Editing a minibinder against a Sphingomonas DUF695 protein

The target is a DUF695 domain-containing protein from Sphingomonas.

Target sequence: MGPAGAEARRVSDGWTLAAREAEDGEYTVRTRAALPDPAERARYPVAMWITWPWGPIASEAEEDAIIDEMIRFENAVHEAATRGGWGMLVAVVTNGAGREWLWHAAHADEFVGEMRGALQGHPTYPFEVRAWDDPTWKAARELNPRAGMH

Starting binder sequence: MRIRLRLVREKDGDGKEQRILEIRLDLDEEVEVDPDDLQVDSDLDDDGVLEIRVEYKGQTIVELTVENVISDDLSSSFDPDTNTLELRVPIA

The predicted pose of the binder on its target:
């Protein structure tokens, strides 16, 4: 297979990072820098919103440990969703209450089942899941309005 | 790769509080990273949007866009003990 016939696979991800202010404090957001085209968005019409509260934190070391768990959770689900094609991580919001993730999925029940499979062997993480139909990706555009301008 | 964000507040030379977005990139733990092969390039536009590209050995490993940036005075440092690249971006 010559170089012209090889499948190019980029090792980079495109993300937009921001710190923003709300009435209850500052938050950071990481979003995909570009939304997928409309045909790909239509393949994932369900918004999956996952929330993980900080709970009481007595020290910086406790916060770091929780953040490490959140990263392990995010990586495991993101890798499995990408490999399996059942969901796409769209945004991550971190604020004083905790961390929230926006995925888009083809089907809510499939997402939950596949996510739990991806987390086999992990501790029980204290997150909650909400789902709703969002075929136009309104939530994602509200979190990253600059992506919607292209 | 892991991307960690932290908002830090510091005082500037005028005593005014300045906000810094700390971006920590955890690189592949299985490969010893040669810092001389890391390249960070950035471009700040008129709307306060900073584009950052991180390359390793000529290959782009991450592209980031940061909003509300007040200067292109981005600082970077690499910790070989943790394979972590830290970027510090002054924001409005």
């Amino acid at each position: 297979m010559g170089p012209a016939g090889a499948e190019a696979r980029r090792v980079s991800d495109g993300w937009t990072l921001a710190a923003r202010e709300a009435e209850d404090g500052e938050y950071t957001v990481r979003t995909r820098a570009a939304l997928p085209d409309p045909a790909e968005r239509a393949r994932y019409p369900v918004a999956m919103w996952i929330t993980w509260p900080w709970g009481p934190i007595a020290s910086e070391a406790e916060e770091d440990a929780i953040i490490d768990e959140m990263i392990r959770f995010e990586n495991a689900v993101h890798e499995a969703a990408t490999r399996g094609g059942w969901g796409m991580l769209v945004a991550v919001v971190t604020n004083g209450a905790g961390r929230e993730w926006l995925w888009h999925a083809a089907h809510a029940d499939e997402f939950v089942g596949e996510m739990r499979g991806a987390l086999q062997g992990h501790p029980t993480y204290p997150f909650e899941v909400r789902a709703w139909d969002d075929p136009t990706w309104k939530a994602a555009r509200e979190l990253n309005p600059r992506a919607g301008m292209h | 790769m892991r991307i960690r964000l932290r908002l830090v507040r510091e005082k500037d030379g005028d005593g005014k509080e300045q906000r810094i977005l700390e971006i920590r990139l955890d690189l592949d733990e299985e490969v010893e990273v040669d810092p001389d092969d890391l390249q960070v390039d950035s471009d700040l536009d008129d709307d306060g949007v900073l584009e950052i590209r991180v390359e390793y050995k000529g290959q782009t490993i991450v592209e980031l866009t940061v909003e509300n940036v007040i200067s292109d005075d981005l600082s970077s440092s690499f910790d070989p003990d943790t394979n972590t690249l830290e970027l510090r971006v002054p924001i409005a």

All structures, and all verdicts on whether an edit strengthens, weakens or preserves binding, are computed rather than measured.

Trial 1 applies R19->K/I61->L to the starting binder, our first incumbent. R19, on strand 2, forms a salt bridge with target E26, while I61, on strand 5, has no lasting target contact. The modelled interaction is essentially unchanged, and the incumbent stays. K19 pairs with target E21 and E26, and L61 only grazes target D13. Lysine keeps the positive charge, which probably lets it stand in for arginine beside these acidic residues.

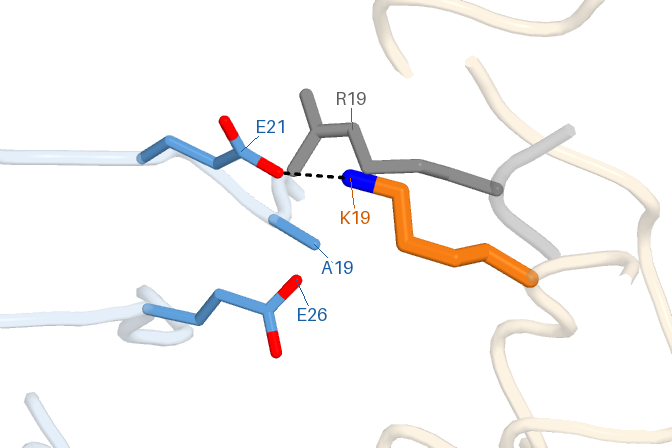
Binder edit R19->K near target A19, E21 and E26, with the old side chain gray, the new one orange and target residues blue. Dashes in these pictures mark polar contacts in a single prediction; a bond that most other predictions lack is treated as absent in the text.

Trial 2 is R19->Q/Q59->K/L64->V. Binder R19 pairs with target E26; on strand 5, Q59 has no steady partner and L64 rests against target L17. The calculation disfavors the variant, and it is dropped. No reliable bound arrangement emerges. Losing the charge at 19 or shortening the side chain at 64 could each be responsible.

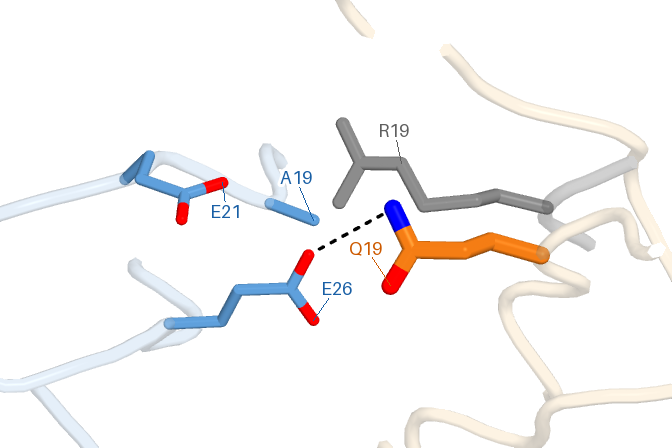
Binder edit R19->Q with target A19, E21 and E26.

Trial 3 is R2->K/E67->I. R2, on strand 1, brushes target I71 and N75. E67, on strand 5, lies against target T16 and A18, makes a backbone hydrogen bond with L17, and forms salt bridges with R20 and R146. The calculation finds little difference, so neither edit is kept. K2 contacts target N75, while I67 retains the backbone bond and meets target A18, P145, R146 and M149. These contacts, with a new salt bridge from binder E51 to target R146, may offset the lost charge pairs.

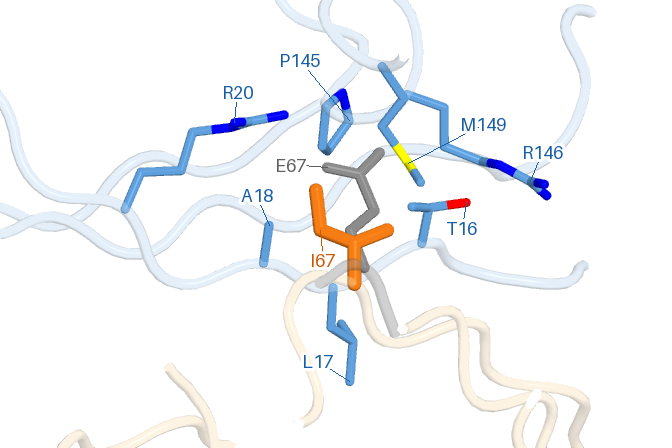
Binder edit E67->I with target A18, R20, P145, R146 and M149.

Trial 4 is L7->I/E67->L. L7, on strand 1, touches target A19 and E26, and binder E67 still bridges to target R20 and R146. The modelled interaction gets stronger, and this variant becomes the incumbent. I7 adds target T28 to its contacts. L67 keeps the backbone bond and fits against target T16, A18, P145, R146 and M149. Leucine plausibly suits this largely nonpolar patch, which includes the carbon stem of the arginine, but the gain could come from either edit.

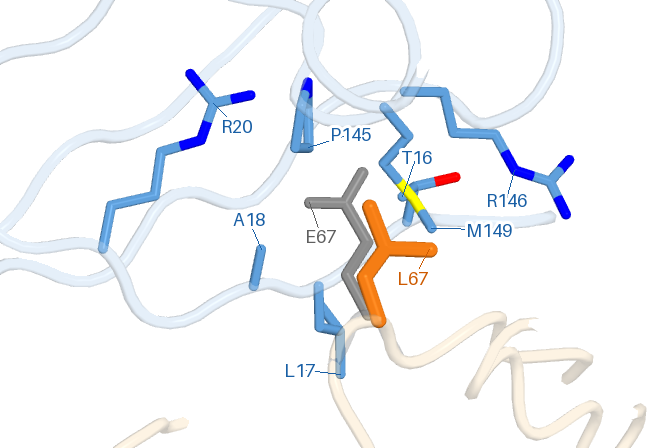
Binder edit E67->L with target T16, A18, P145, R146 and M149.

Trial 5 is L5->N/L64->K. Both binder leucines lean on target L17, and L5, on strand 1, also reaches target T28. The calculation heavily disfavors the pair, and it is discarded. N5 still touches L17, but K64 has no steady contact. The binder shifts, gaining salt bridges to target D64 and D68 while its I3 leaves target W15 and R30. Polar side chains probably make a poor cover for the hydrophobic L17.

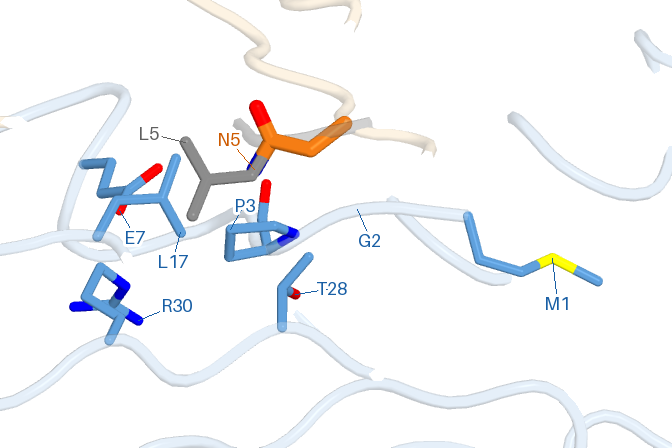
Binder edit L5->N with target L17, T28 and R30.

Trial 6 is I7->V/V66->I/L67->W. Binder I7 touches target A19, E26 and T28, V66 on strand 5 touches target L17, and L67 occupies the patch around target A18 and P145. The modelled interaction gets weaker, so the incumbent stands. V7 keeps only E26, I66 still meets L17, and W67 loses A18. Valine may be too short and tryptophan the wrong shape, though their effects cannot be separated.

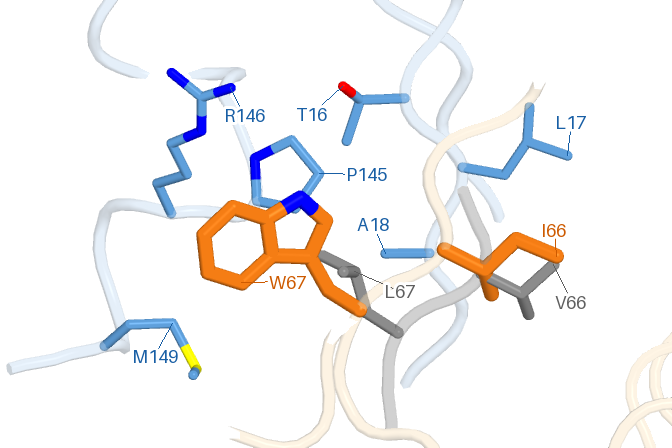
Binder edits L67->W/V66->I with target T16, L17, A18 and P145.

Trial 7 is R2->K/E63->A/L67->F. In the incumbent, R2 touches target N75, E63 on strand 5 shares a backbone hydrogen bond with target W15, and L67 sits by target A18 and P145. This combination is disfavored by the calculation and set aside. K2 and F67 keep the same partners, but A63 loses the backbone bond and merely skims target G14 and W15. Looser strand pairing is one possible cause.

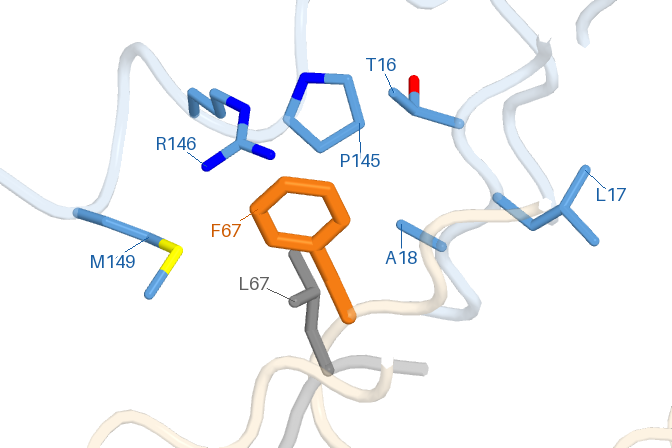
Binder edit L67->F with target T16, A18, P145, R146 and M149.

Trial 8 is R19->K/L44->F/T65->P. Binder R19 pairs with target E26, and L44, on strand 3, has no regular target contact. T65, on strand 5, touches target T16 and hydrogen-bonds to the backbone of W15 and L17. The modelled interaction gets far weaker, and the edits are dropped. The binder can no longer be placed with confidence. Proline is the likeliest culprit, since it has no backbone NH to donate and tends to distort a strand.

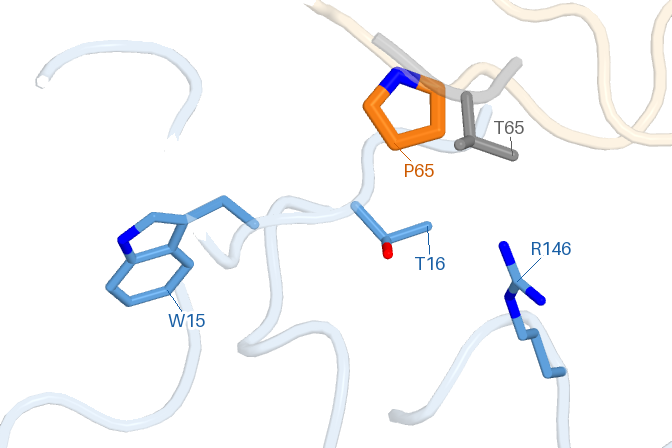
Binder edit T65->P with target W15, T16 and R146.

Trial 9 is L64->V/L67->Y. Binder L64 covers target L17, and L67 contacts target T16, A18, P145, R146 and M149. The calculation strongly disfavors the variant, leaving the incumbent in place. There is no dependable model of the complex to inspect. Valine at 64 also appeared in trial 2, which hints that the longer reach of leucine matters, although neither trial isolates it.

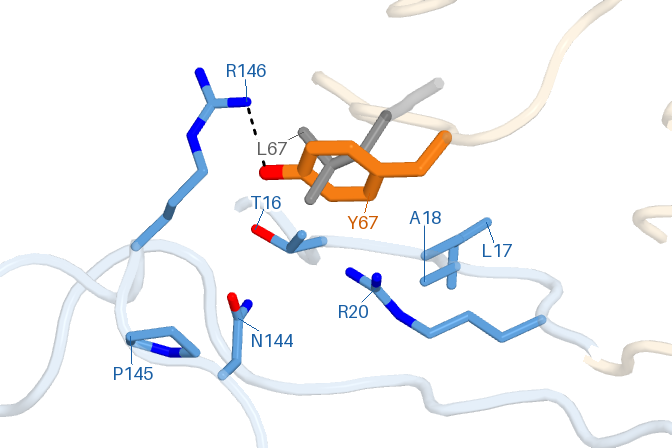
Binder edit L67->Y with target T16, A18, R20, P145 and R146.

Trial 10 is L67->W/N68->L. Binder L67 fills the same patch, and N68, in the following loop, lightly touches target A19. The modelled interaction weakens, and neither edit is retained. L68 makes only glancing contact with target A19 and R20, and binder I91 now meets A19. As in trial 6, W67 loses target A18, suggesting that its broad ring fits less well than leucine.

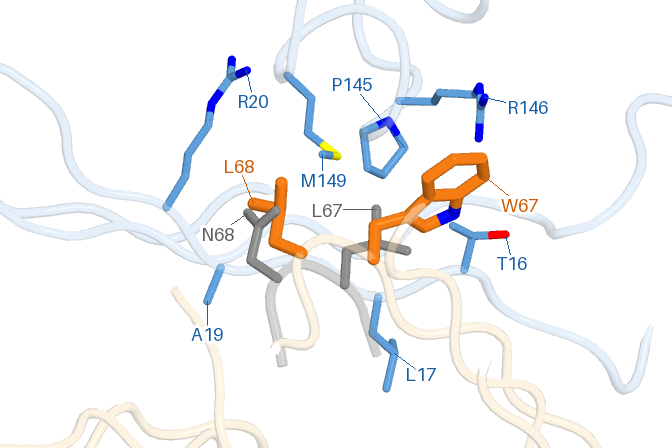
Binder edits L67->W/N68->L with target T16, A19, R20, P145 and R146.

Trial 11 is R19->K/T65->Y. Binder R19 bridges to target E26, while T65 lies against target T16 and bonds to the backbone of W15 and L17. The calculation favors this variant, making it the incumbent. Y65 preserves the backbone bonds and reaches target A33. K19 switches to target E21, which binder R9 also engages. Since R19->K made little difference in trial 1, the added reach of tyrosine is a tempting explanation, but it is not tested alone.

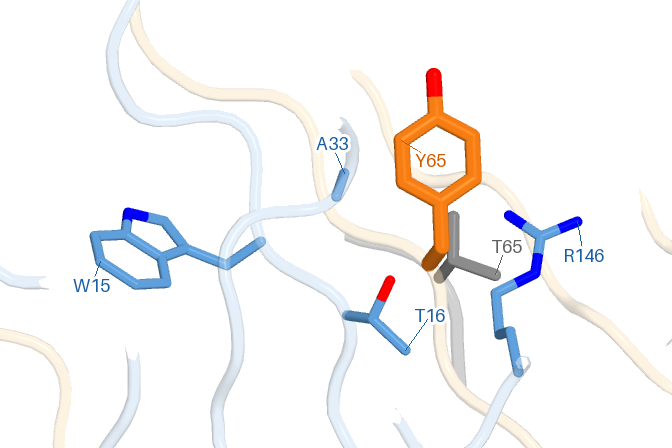
Binder edit T65->Y with target W15, T16, A33 and R146.

Trial 12 is I7->H/V66->Y. Binder I7 sits against target A19, E26 and T28, and V66 against target L17. The modelled interaction becomes much weaker, and the incumbent is unchanged. No trustworthy bound position is found. Rings in place of compact aliphatic side chains may crowd the interface or bury polar groups.

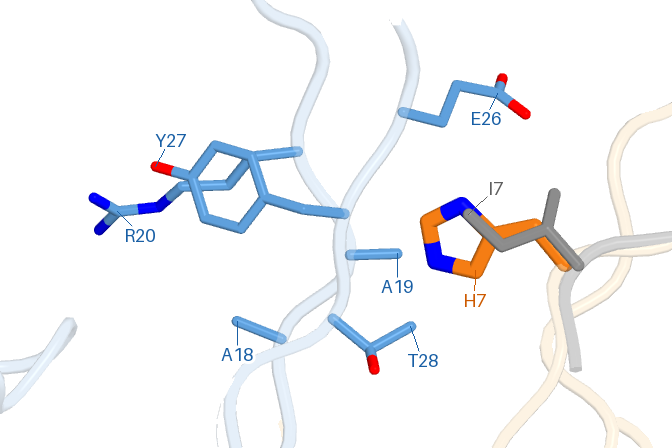
Binder edit I7->H, overlaid on the incumbent's pose, with target A19, E26 and T28.

Trial 13 is I61->R/E63->N/S76->A. Binder I61 grazes target V11, E63 bonds to the backbone of target W15, and S76, on strand 6, has no steady target contact. The calculation is indifferent, so the edits are not kept. R61 lies near the like charge of target R10 at no evident net cost, and A76 gains no partner. N63 maintains the backbone bond, which needs no side-chain charge.

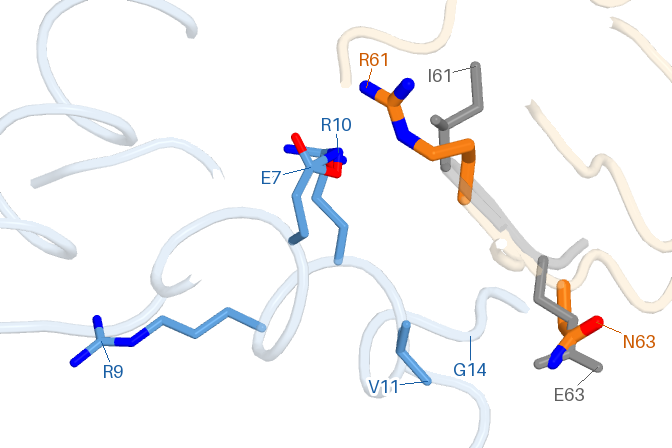
Binder edits E63->N/I61->R with target R10, V11 and G14.

Trial 14 is R9->Y/Y65->L. Binder R9, on strand 1, forms salt bridges with target E21 and E26, and Y65 contacts target A33. The pair is strongly disfavored by the calculation and rejected. Y9 offers only a hydrogen bond to E26. L65 keeps the backbone bonds but trades A33 for target T16 and R146. The lost charge pairing, the lost aromatic contact or both may account for the drop.

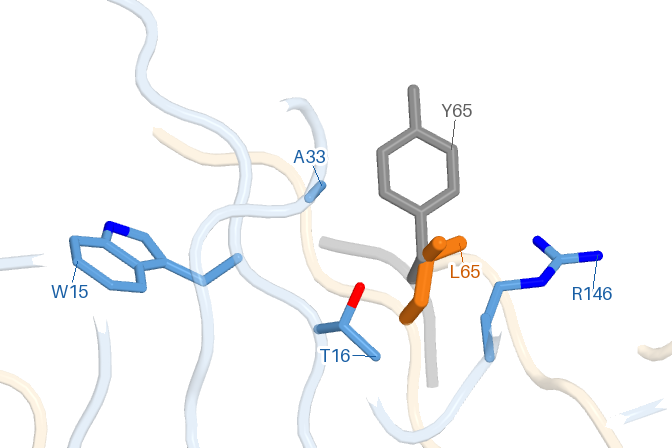
Binder edit Y65->L with target W15, T16, A33 and R146.

Trial 15 is R2->N/R6->K/D72->G. Binder R2 now rests on target I71, while R6 on strand 1 and D72 in a loop have no persistent target contact. The modelled interaction strengthens, and all three edits pass into the incumbent. N2 keeps I71 and adds a hydrogen bond to N75 on the same target helix. That bond may help, but K6 and G72, which remain without partners, could contribute in ways the contacts do not show.

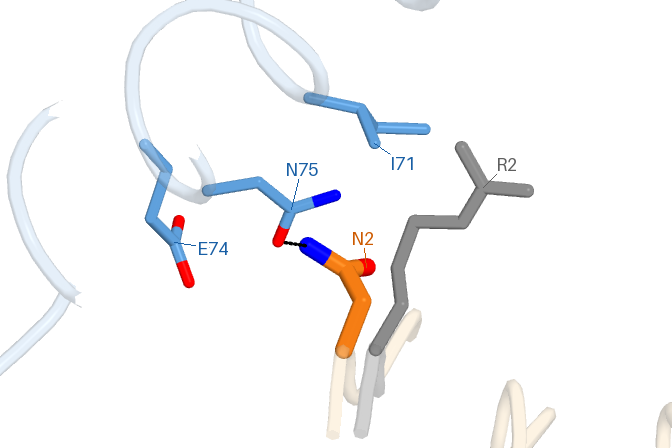
Binder edit R2->N with target I71, E74 and N75.

Trial 16 is D47->E/E63->N. Binder D47, in a loop, has no stable target contact, and E63 pairs with the backbone of target W15. The modelled interaction holds about level, and the incumbent stays. E47 just reaches target M149, and N63 again preserves the backbone bond, consistent with the glutamate charge being dispensable.

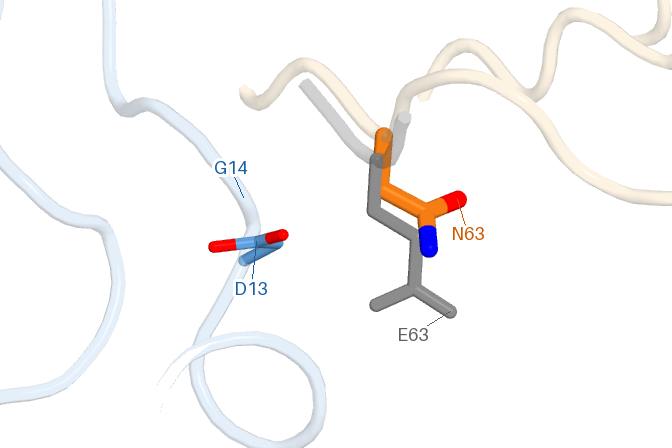
Binder edit E63->N with target D13 and G14.

The best design is the one from trial 15, which carries R2->N/R6->K/L7->I/R19->K/T65->Y/E67->L/D72->G. The calculation favors it over the start by a wide margin, and its interface is predicted with confidence.

Final binder sequence: MNIRLKIVREKDGDGKEQKILEIRLDLDEEVEVDPDDLQVDSDLDDDGVLEIRVEYKGQTIVELYVLNVISGDLSSSFDPDTNTLELRVPIA

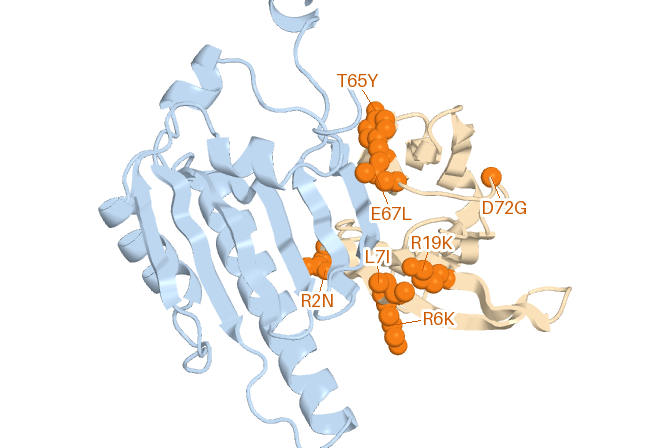
The final complex, with the target pale blue, the binder pale orange and side chains that differ from the start as orange spheres.

The predictions favor a binder that pairs a strand with target W15 to L17, using the backbone of binder positions 63, 65 and 67. Around this pairing, binder L5, I23, L64 and V66 give target L17 an aliphatic cover, and binder I3 meets target W15 and R30. The preferred combinations have isoleucine at 7 against target A19, E26 and T28, tyrosine at 65 reaching target A33, and leucine at 67 among target T16, A18, P145 and R146. Positive side chains at binder positions 9 and 19 complement target E21 and E26, asparagine at 2 offers a hydrogen bond to target N75, and position 63 accepts glutamate or asparagine.

The predictions argue against proline in the pairing strand, polar residues around target L17, shorter side chains at binder positions 7, 63 and 64, aromatic rings at 7, 66 and 67, and loss of positive charge at 9 or 19. Because every trial combines edits, each of these preferences is an inference from the overall pattern.